# A nanobody against a PqqD family protein

The starting design is a 116-residue nanobody that lays its three CDR loops across a helical face, a loop and nearby strands of a PqqD family protein from Hyphomicrobiales. All structures here are computed, and every effect on binding is a judgement from a modelled interface rather than a measurement.

Target sequence: MDSISEDACFEPVSNLEVSEVPDGFVIYDEPNGKVHYLNPTAAIIYSLCNGKKTVADIQSFIRSAYETDEKTELDGFFQELSDANLIVKRK

Starting nanobody: EVKLVESGGGLVQPGGSLRLSCAASGSLSSLLIVGWYRQTPGKQRDLVADIILDSLINYGDSVKGRFTISRDNTKNTVYLQMNSLKPEDTAVYYCYGQTLLSKEYWGQGTQVTVSS

Folding the sequences together gives this model.
Amino acid sequence: MDSISEDACFEPVSNLEVSEVPDGFVIYDEPNGKVHYLNPTAAIIYSLCNGKKTVADIQSFIRSAYETDEKTELDGFFQELSDANLIVKRK
Amino acid sequence: EVKLVESGGGLVQPGGSLRLSCAASGSLSSLLIVGWYRQTPGKQRDLVADIILDSLINYGDSVKGRFTISRDNTKNTVYLQMNSLKPEDTAVYYCYGQTLLSKEYWGQGTQVTVSS
Repeated sequence: MDSISEDACFEPVSNLEVSEVPDGFVIYDEPNGKVHYLNPTAAIIYSLCNGKKTVADIQSFIRSAYETDEKTELDGFFQELSDANLIVKRK
Repeated sequence: EVKLVESGGGLVQPGGSLRLSCAASGSLSSLLIVGWYRQTPGKQRDLVADIILDSLINYGDSVKGRFTISRDNTKNTVYLQMNSLKPEDTAVYYCYGQTLLSKEYWGQGTQVTVSS
């Protein structure tokens, strides 16, 4: 799949209802009648998508916290969140 | 709800040092990100330093090597040690916090002035 720019910043799509559950997040997109589940890793990545942290910043944290350096797998989280309309590239 | 209160700002000569403190009214461990931003008039707030959980520390390029961020969870306080201060460091410094659910908290700001 397409690589994600390390300089990119993502921010959450507005007007979503996010709830913490024992093993991640449940996100309600009521206008579209959709419910999304994020596992613990995806939930952390979603929370770090604050419009201020770059993809590189988030990847560095995940590598430090989870002792992984699989760039392709981490890009997959950003792509999946974007495809689900949960995050949007800031610019 | 978290309240952040900065202290330690003031006037200092170039080359001097200051230590900023940020006292939190809630537990710092409830915040995913804690840190410091600064702002000069007419500009956006710029990252100075932050800590993600108790794990990764990031510094802005212009302060790397001169400033040190730390946290003391027992005192519920975040510190910014600023050494080798330059006139360009003159700004209002804001304590920043973000929860896991993306709620953001900002302090009221403390003025740091480095006069030449």

Numbering runs sequentially along each chain, not by an antibody scheme.

In CDR1, Leu32 and Ile33 cover target Leu48. In CDR2, Ile52, Leu53 and Leu56 gather around target Phe61, while Asp50 forms a salt bridge with target Lys53. In CDR3, Gln98 hydrogen-bonds to target Asn50 and the backbone of target Ser47, Leu100 and Leu101 rest on target Phe25, and Glu104 pairs with target Lys52, which framework Tyr37 also touches.

Each variant mutates the nanobody and is compared with its parent, the best design up to that point.

## The charged contacts and the CDR3 tip

The first variant combines Leu100Arg and Glu104Asp, and the predicted effect is negative. Arg100 gives up packing on target Phe25 for a salt bridge with target Glu20, keeping the backbone hydrogen bond to target Ser47. Asp104 still pairs with target Lys52, and Leu101 gains contact with target Val18. The lost packing or the shorter acid could be the cost, but the two cannot be separated.

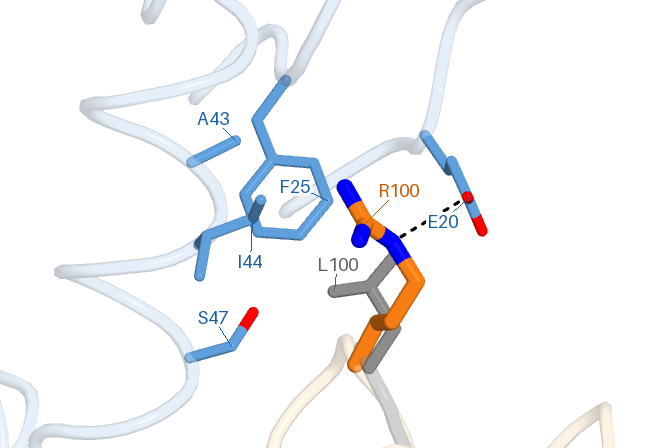
Leu100Arg near target Glu20, Phe25 and Ser47, with the old side chain gray, the new one orange and target residues blue. Only one of the repeated predictions is pictured each time, with dashes for its possible hydrogen bonds; the description keeps to bonds found in a majority of the models.

With Asp50Glu and Ser102Ala, predicted binding is much weaker. The model cannot place this variant reliably, so there are no new contacts to read. In the parent, Ser102 only grazes target Ser47, whereas Asp50 pairs with target Lys53. Glutamate keeps the charge but is a methylene longer, which may spoil that geometry.

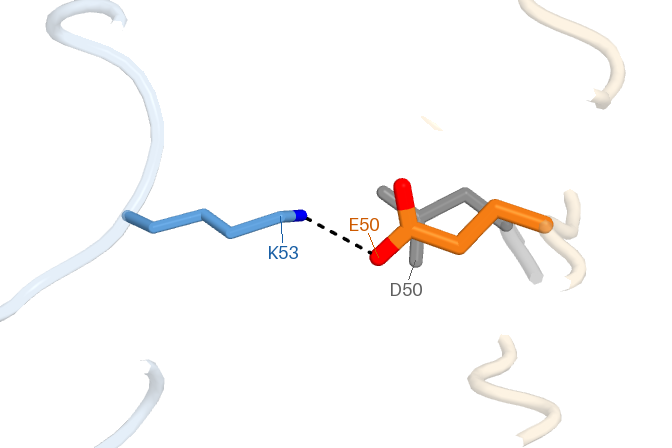
Asp50Glu beside target Lys53.

Asp50Tyr with Leu101Trp is expected to be a far weaker binder, and its position on the target is uncertain. Tyrosine lacks the charge that pairs with target Lys53, and tryptophan puts a large ring where leucine fits against target Glu20 and Phe25. Either could be responsible.

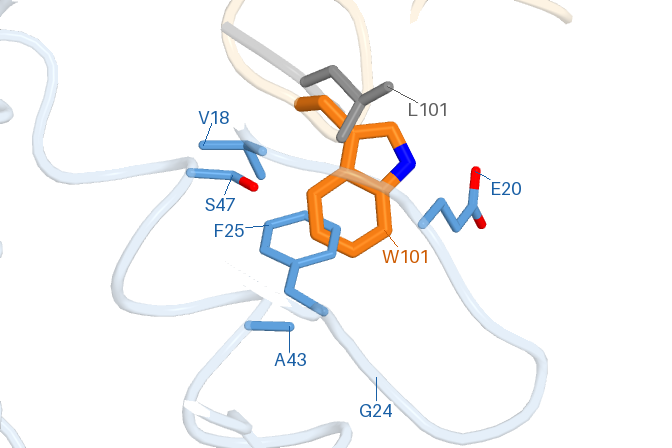
Leu101Trp, overlaid on the parent's pose, near target Val18, Glu20 and Phe25.

Ser102Pro comes alone, and the modelled interface improves. Where serine skims target Ser47, proline lies against both Tyr46 and Ser47 of the target, and neighbouring Leu101 extends its contacts to target Val18 and Ser19. Proline restricts the backbone, so it may hold the loop tip in a useful shape. This variant becomes the parent.

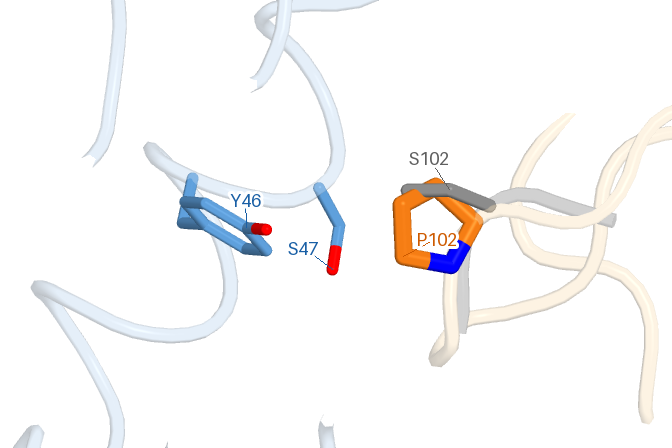
Ser102Pro beside target Tyr46 and Ser47.

## CDR3 and its neighbours on the strands and helices

When Ile33Val is paired with Leu101Phe, the modelled interface deteriorates sharply, and no dependable binding mode emerges. Valine removes a methyl group from the side chain covering target Leu48. Phenylalanine adds a rigid ring where leucine meets target Val18, Ser19, Glu20 and Phe25.

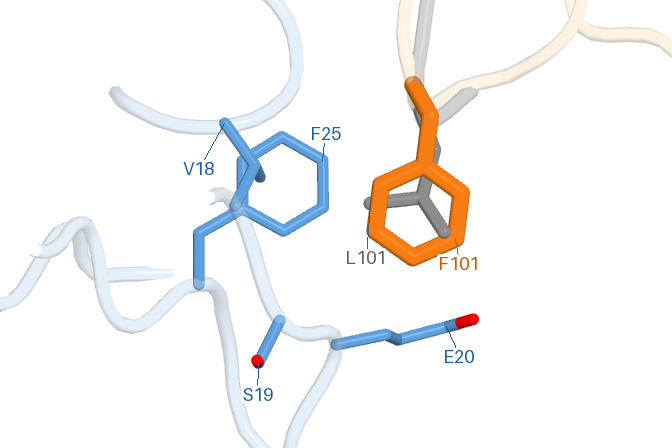
Leu101Phe among target Val18, Ser19, Glu20 and Phe25.

Tyr96Phe with Leu101Phe gives weaker predicted binding. Phe96 touches target Lys52 as tyrosine does, and Phe101 meets the same target residues as leucine, so the contacts do not explain the decline. Phe101 can evidently be accommodated, however, which suggests that Val33 contributes to the larger loss in the previous variant.

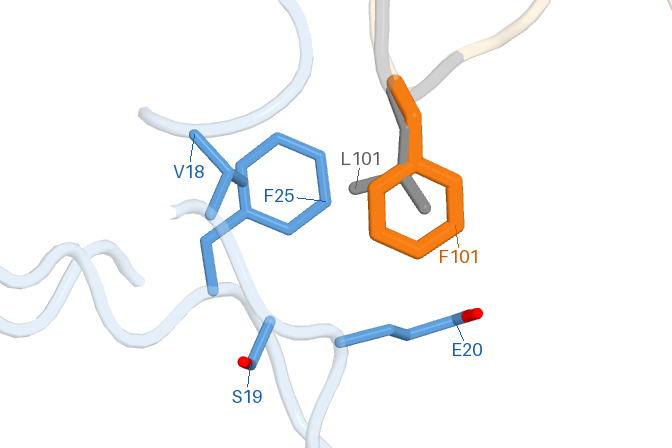
Leu101Phe, in the variant with Tyr96Phe, against target Val18, Ser19, Glu20 and Phe25.

For Asn58Phe with Leu100Lys, the predicted effect is positive. Asn58 has only glancing contact with target Lys53, while Phe58 settles against target Lys53 and Asp57. Lys100 trades packing on target Phe25 for a salt bridge with target Glu20 and keeps the backbone hydrogen bond to target Ser47. Meanwhile, Ile52 loses contact with target Lys53, and Leu101 with target Ser19 and Glu20.

Arg100 makes the same salt bridge in a less favorable variant, so the bridge alone does not guarantee a gain, and the new ring may matter as much. Both mutations pass into the parent.

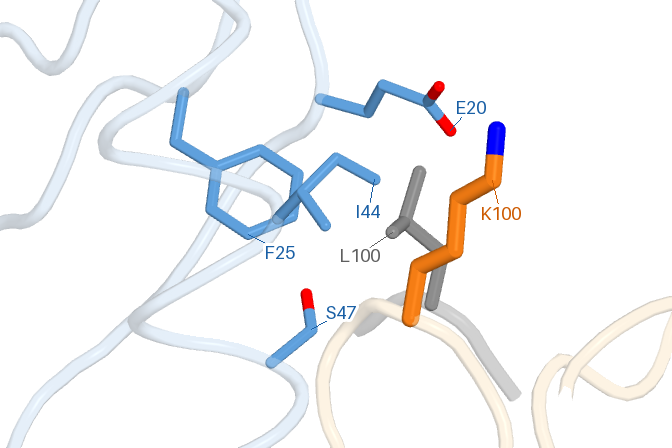
Leu100Lys near target Glu20, Phe25 and Ser47.

Lys100Asp, on its own, is expected to be a much weaker binder, and the model finds no convincing placement for it. An acid now replaces the partner of target Glu20. Since uncharged leucine is tolerated here, repulsion or the loss of a long aliphatic chain is a likelier cause than the missing salt bridge alone.

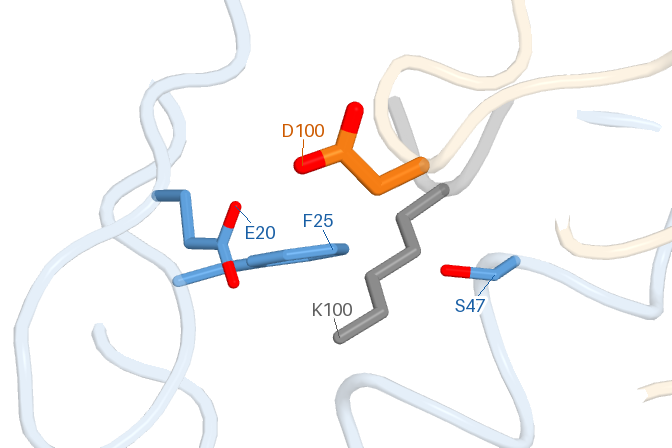
Lys100Asp, overlaid on the parent's pose, near target Glu20, Phe25 and Ser47.

## CDR2 and the helix bearing target Phe61

Leu56Val together with Pro102Ser makes predicted binding stronger. The smaller Val56 stays on target Phe61 but touches target Ser64 instead of Ser60, and Phe58 shifts from target Lys53 onto Phe61. Valine may leave room for that ring to settle on the helix. Pro102 has only marginal contacts in this parent, so restoring serine, which brushes target Ser47, may cost little. The parent now differs from the start by Val56, Phe58 and Lys100.

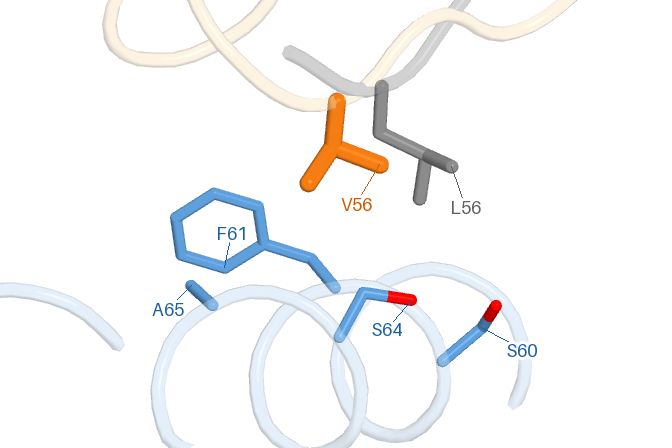
Leu56Val beside target Ser60, Phe61, Ser64 and Ala65.

Ile52Leu and Leu53Phe have a strongly negative predicted effect. Binder Leu52 keeps target Leu48 and Phe61 and adds target Lys53, while binder Phe53 keeps target Phe61 and adds target Ile44. Elsewhere, though, Leu32 leaves target Leu48 and Val56 leaves target Ser64. The altered branching and extra bulk may displace these neighbours, so added contacts need not mean a better fit.

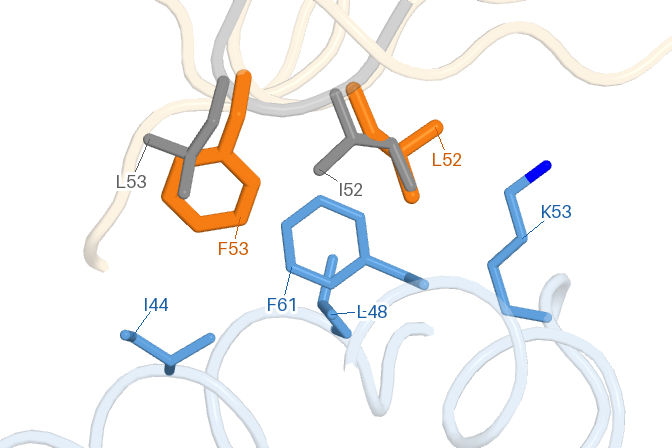
Ile52Leu and Leu53Phe among target Ile44, Leu48, Lys53 and Phe61.

With Asp50Trp and Ile52Leu, the modelled interface deteriorates severely, leaving no trustworthy arrangement to inspect. Tryptophan cannot make the salt bridge to target Lys53, and leucine reshapes the contact with target Leu48 and Phe61. The previous variant still docks with Leu52, which casts suspicion on the tryptophan.

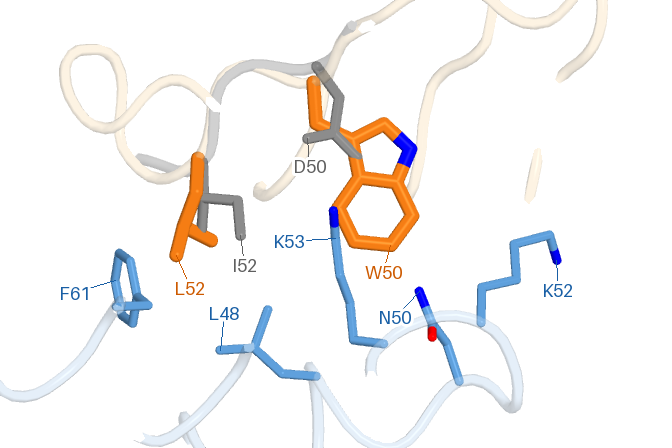
Ile52Leu and Asp50Trp, overlaid on the parent's pose, near target Leu48, Lys52, Lys53 and Phe61.

## The polar contacts around target Asn50

Predicted binding is far weaker for Gln98His with Lys100Glu, and the docking is unresolved. Histidine may be unable to reproduce glutamine's hydrogen bonds to target Asn50 and the backbone of target Ser47. Glu100, like Asp100, puts a negative charge near target Glu20, which could be enough by itself.

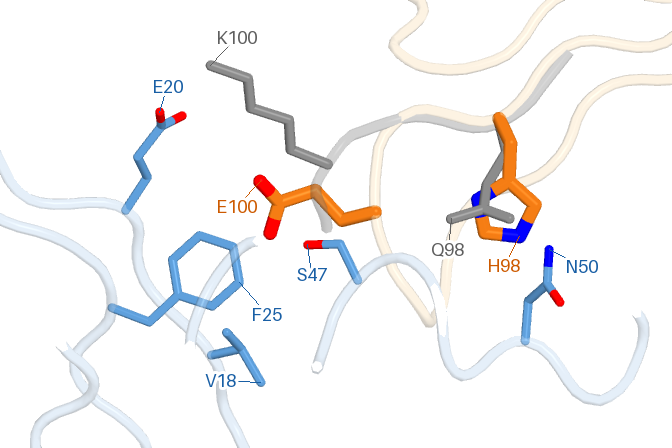
Gln98His and Lys100Glu, overlaid on the parent's pose, near target Glu20, Phe25, Ser47 and Asn50.

The variant carrying Asp50Trp and Val56Met is expected to bind much more weakly, and the model cannot settle on its position. The salt bridge to target Lys53 is again impossible, and a long methionine replaces the compact valine against target Phe61 and Ser64. Every replacement of Asp50 accompanies a large loss, though always alongside another mutation.

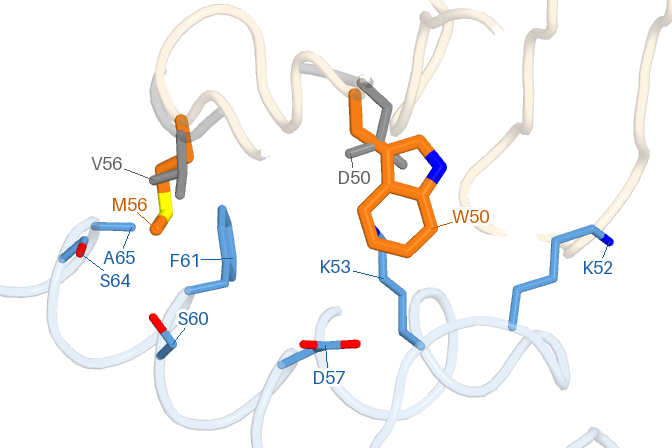
Val56Met and Asp50Trp, overlaid on the parent's pose, near target Lys53, Phe61 and Ser64.

Gln98Asn plus Leu101Trp has a large negative predicted effect, with no reliable complex. Asparagine keeps the amide but may be too short to span target Ser47 and Asn50. Tryptophan may also crowd the spot that leucine occupies on target Val18 and Phe25.

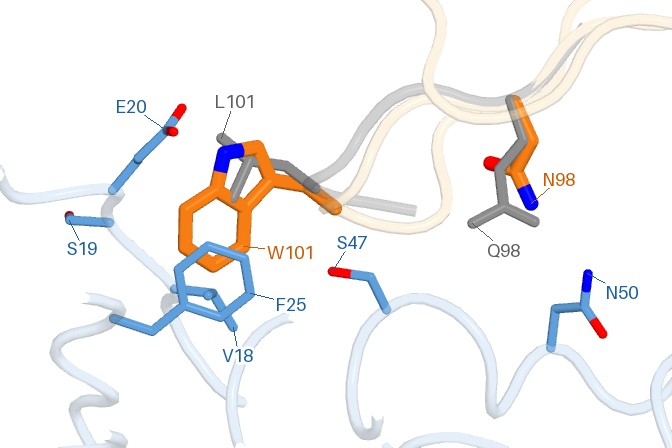
Leu101Trp and Gln98Asn, overlaid on the parent's pose, near target Val18, Phe25, Ser47 and Asn50.

Under Tyr96Glu and Gln98His, the modelled interface deteriorates greatly, and the orientation is in doubt. Glutamate could in principle pair with target Lys52, but it removes the ring that lies against that lysine. Histidine again replaces the hydrogen-bonding amide of Gln98, so the blame cannot be assigned to either alone.

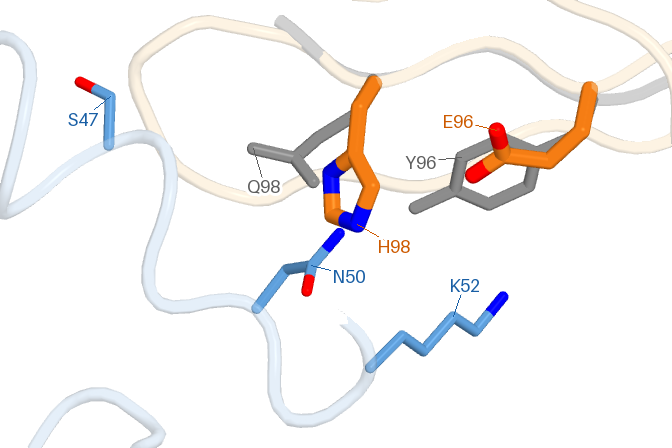
Gln98His and Tyr96Glu near target Ser47, Asn50 and Lys52.

## The surface around target Leu48 and Phe61

Leu32Arg with Ser55Arg is expected to be a far weaker binder, and its placement is unclear. In the parent, Leu32 covers target Ser47 and Leu48, and Ser55 just reaches target Phe61. Both arginines bring bulk and charge to a largely nonpolar surface, where burying them is probably costly.

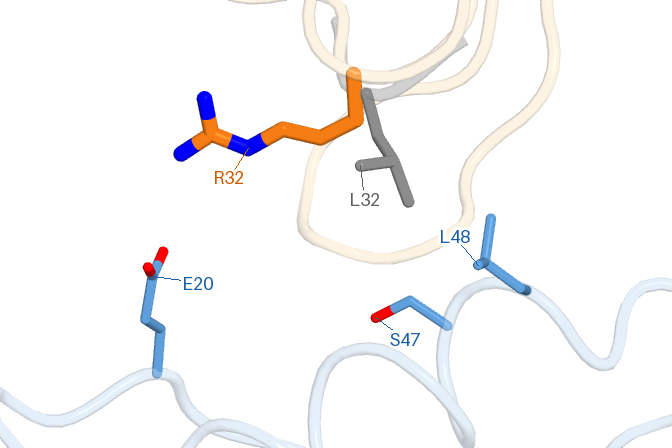
Leu32Arg, overlaid on the parent's pose, near target Glu20, Ser47 and Leu48.

Phe58His alone weakens predicted binding. Histidine stays against target Asp57 and gains a hydrogen bond to target Lys53, but it gives up target Ser60 and Phe61, and Val56 loses target Ser64. The new polar contact apparently does not repay the lost packing on the helix.

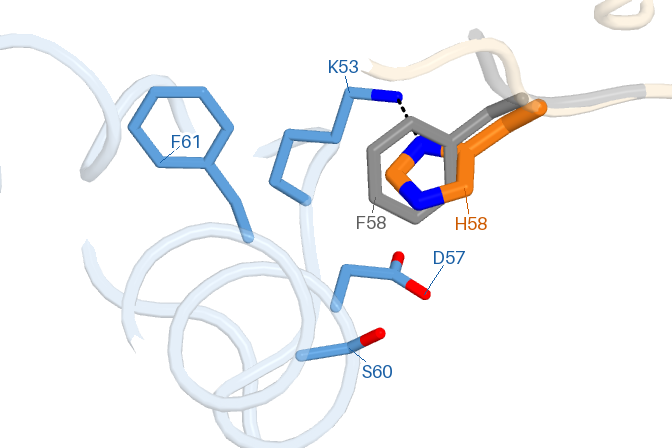
Phe58His among target Lys53, Asp57, Ser60 and Phe61.

For Ile33Asn, the predicted effect is strongly negative, and the model offers no credible docking. A polar amide replaces the hydrocarbon that covers target Leu48. As the only mutation, it shows that the prediction is sensitive to this position, and with the Val33 result it suggests a need for isoleucine's size as well as its nonpolar character.

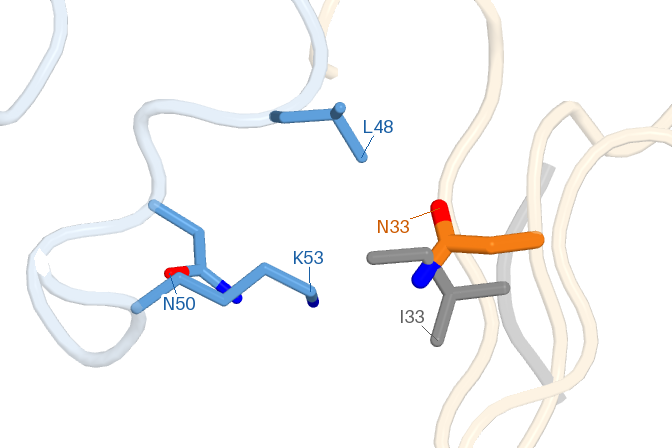
Ile33Asn near target Leu48, Asn50 and Lys53.

## What the target asks of a binder

The best design carries Leu56Val, Asn58Phe and Leu100Lys. It is expected to be a much stronger binder than the starting nanobody, and its interface is modelled with confidence.

Final nanobody: EVKLVESGGGLVQPGGSLRLSCAASGSLSSLLIVGWYRQTPGKQRDLVADIILDSVIFYGDSVKGRFTISRDNTKNTVYLQMNSLKPEDTAVYYCYGQTKLSKEYWGQGTQVTVSS

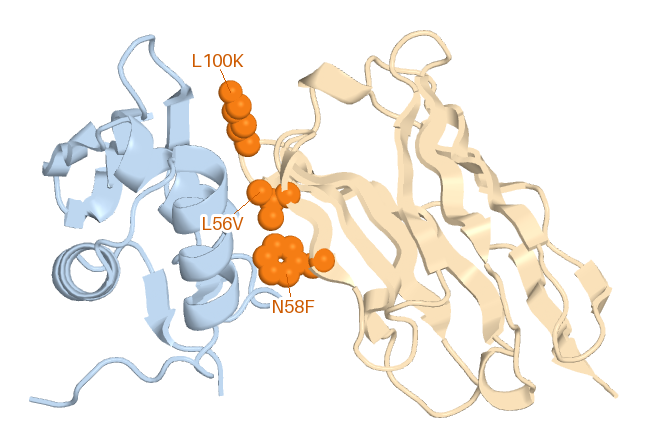
The whole final complex, with the target pale blue, the nanobody pale orange and the side chains that differ from the start as orange spheres.

The predictions favor a closely fitted nonpolar cover over target Leu48 and Phe61, supplied by the binder's Leu32, Ile33, Ile52 and Leu53, with a compact Val56 beside an aromatic Phe58. Single mutations support isoleucine over asparagine at 33 and phenylalanine over histidine at 58. Proline at 102 helps in one setting but is dispensable.

Around that cover, they favor polar groups of the right charge and reach: Asp50 for target Lys53, Glu104 for target Lys52, Gln98 for target Ser47 and Asn50, and Lys100 for target Glu20. Binder Tyr37, Tyr96 and Trp106 lie against target Lys52, and Leu101 suits target Val18 and Phe25.

The predictions most clearly disfavor an acid at binder position 100 and a polar amide at 33. On the less direct evidence of paired mutations, they also disfavor replacing Asp50 or Gln98, even conservatively, placing aromatic rings at 101, and adding bulk or charge to the nonpolar cover.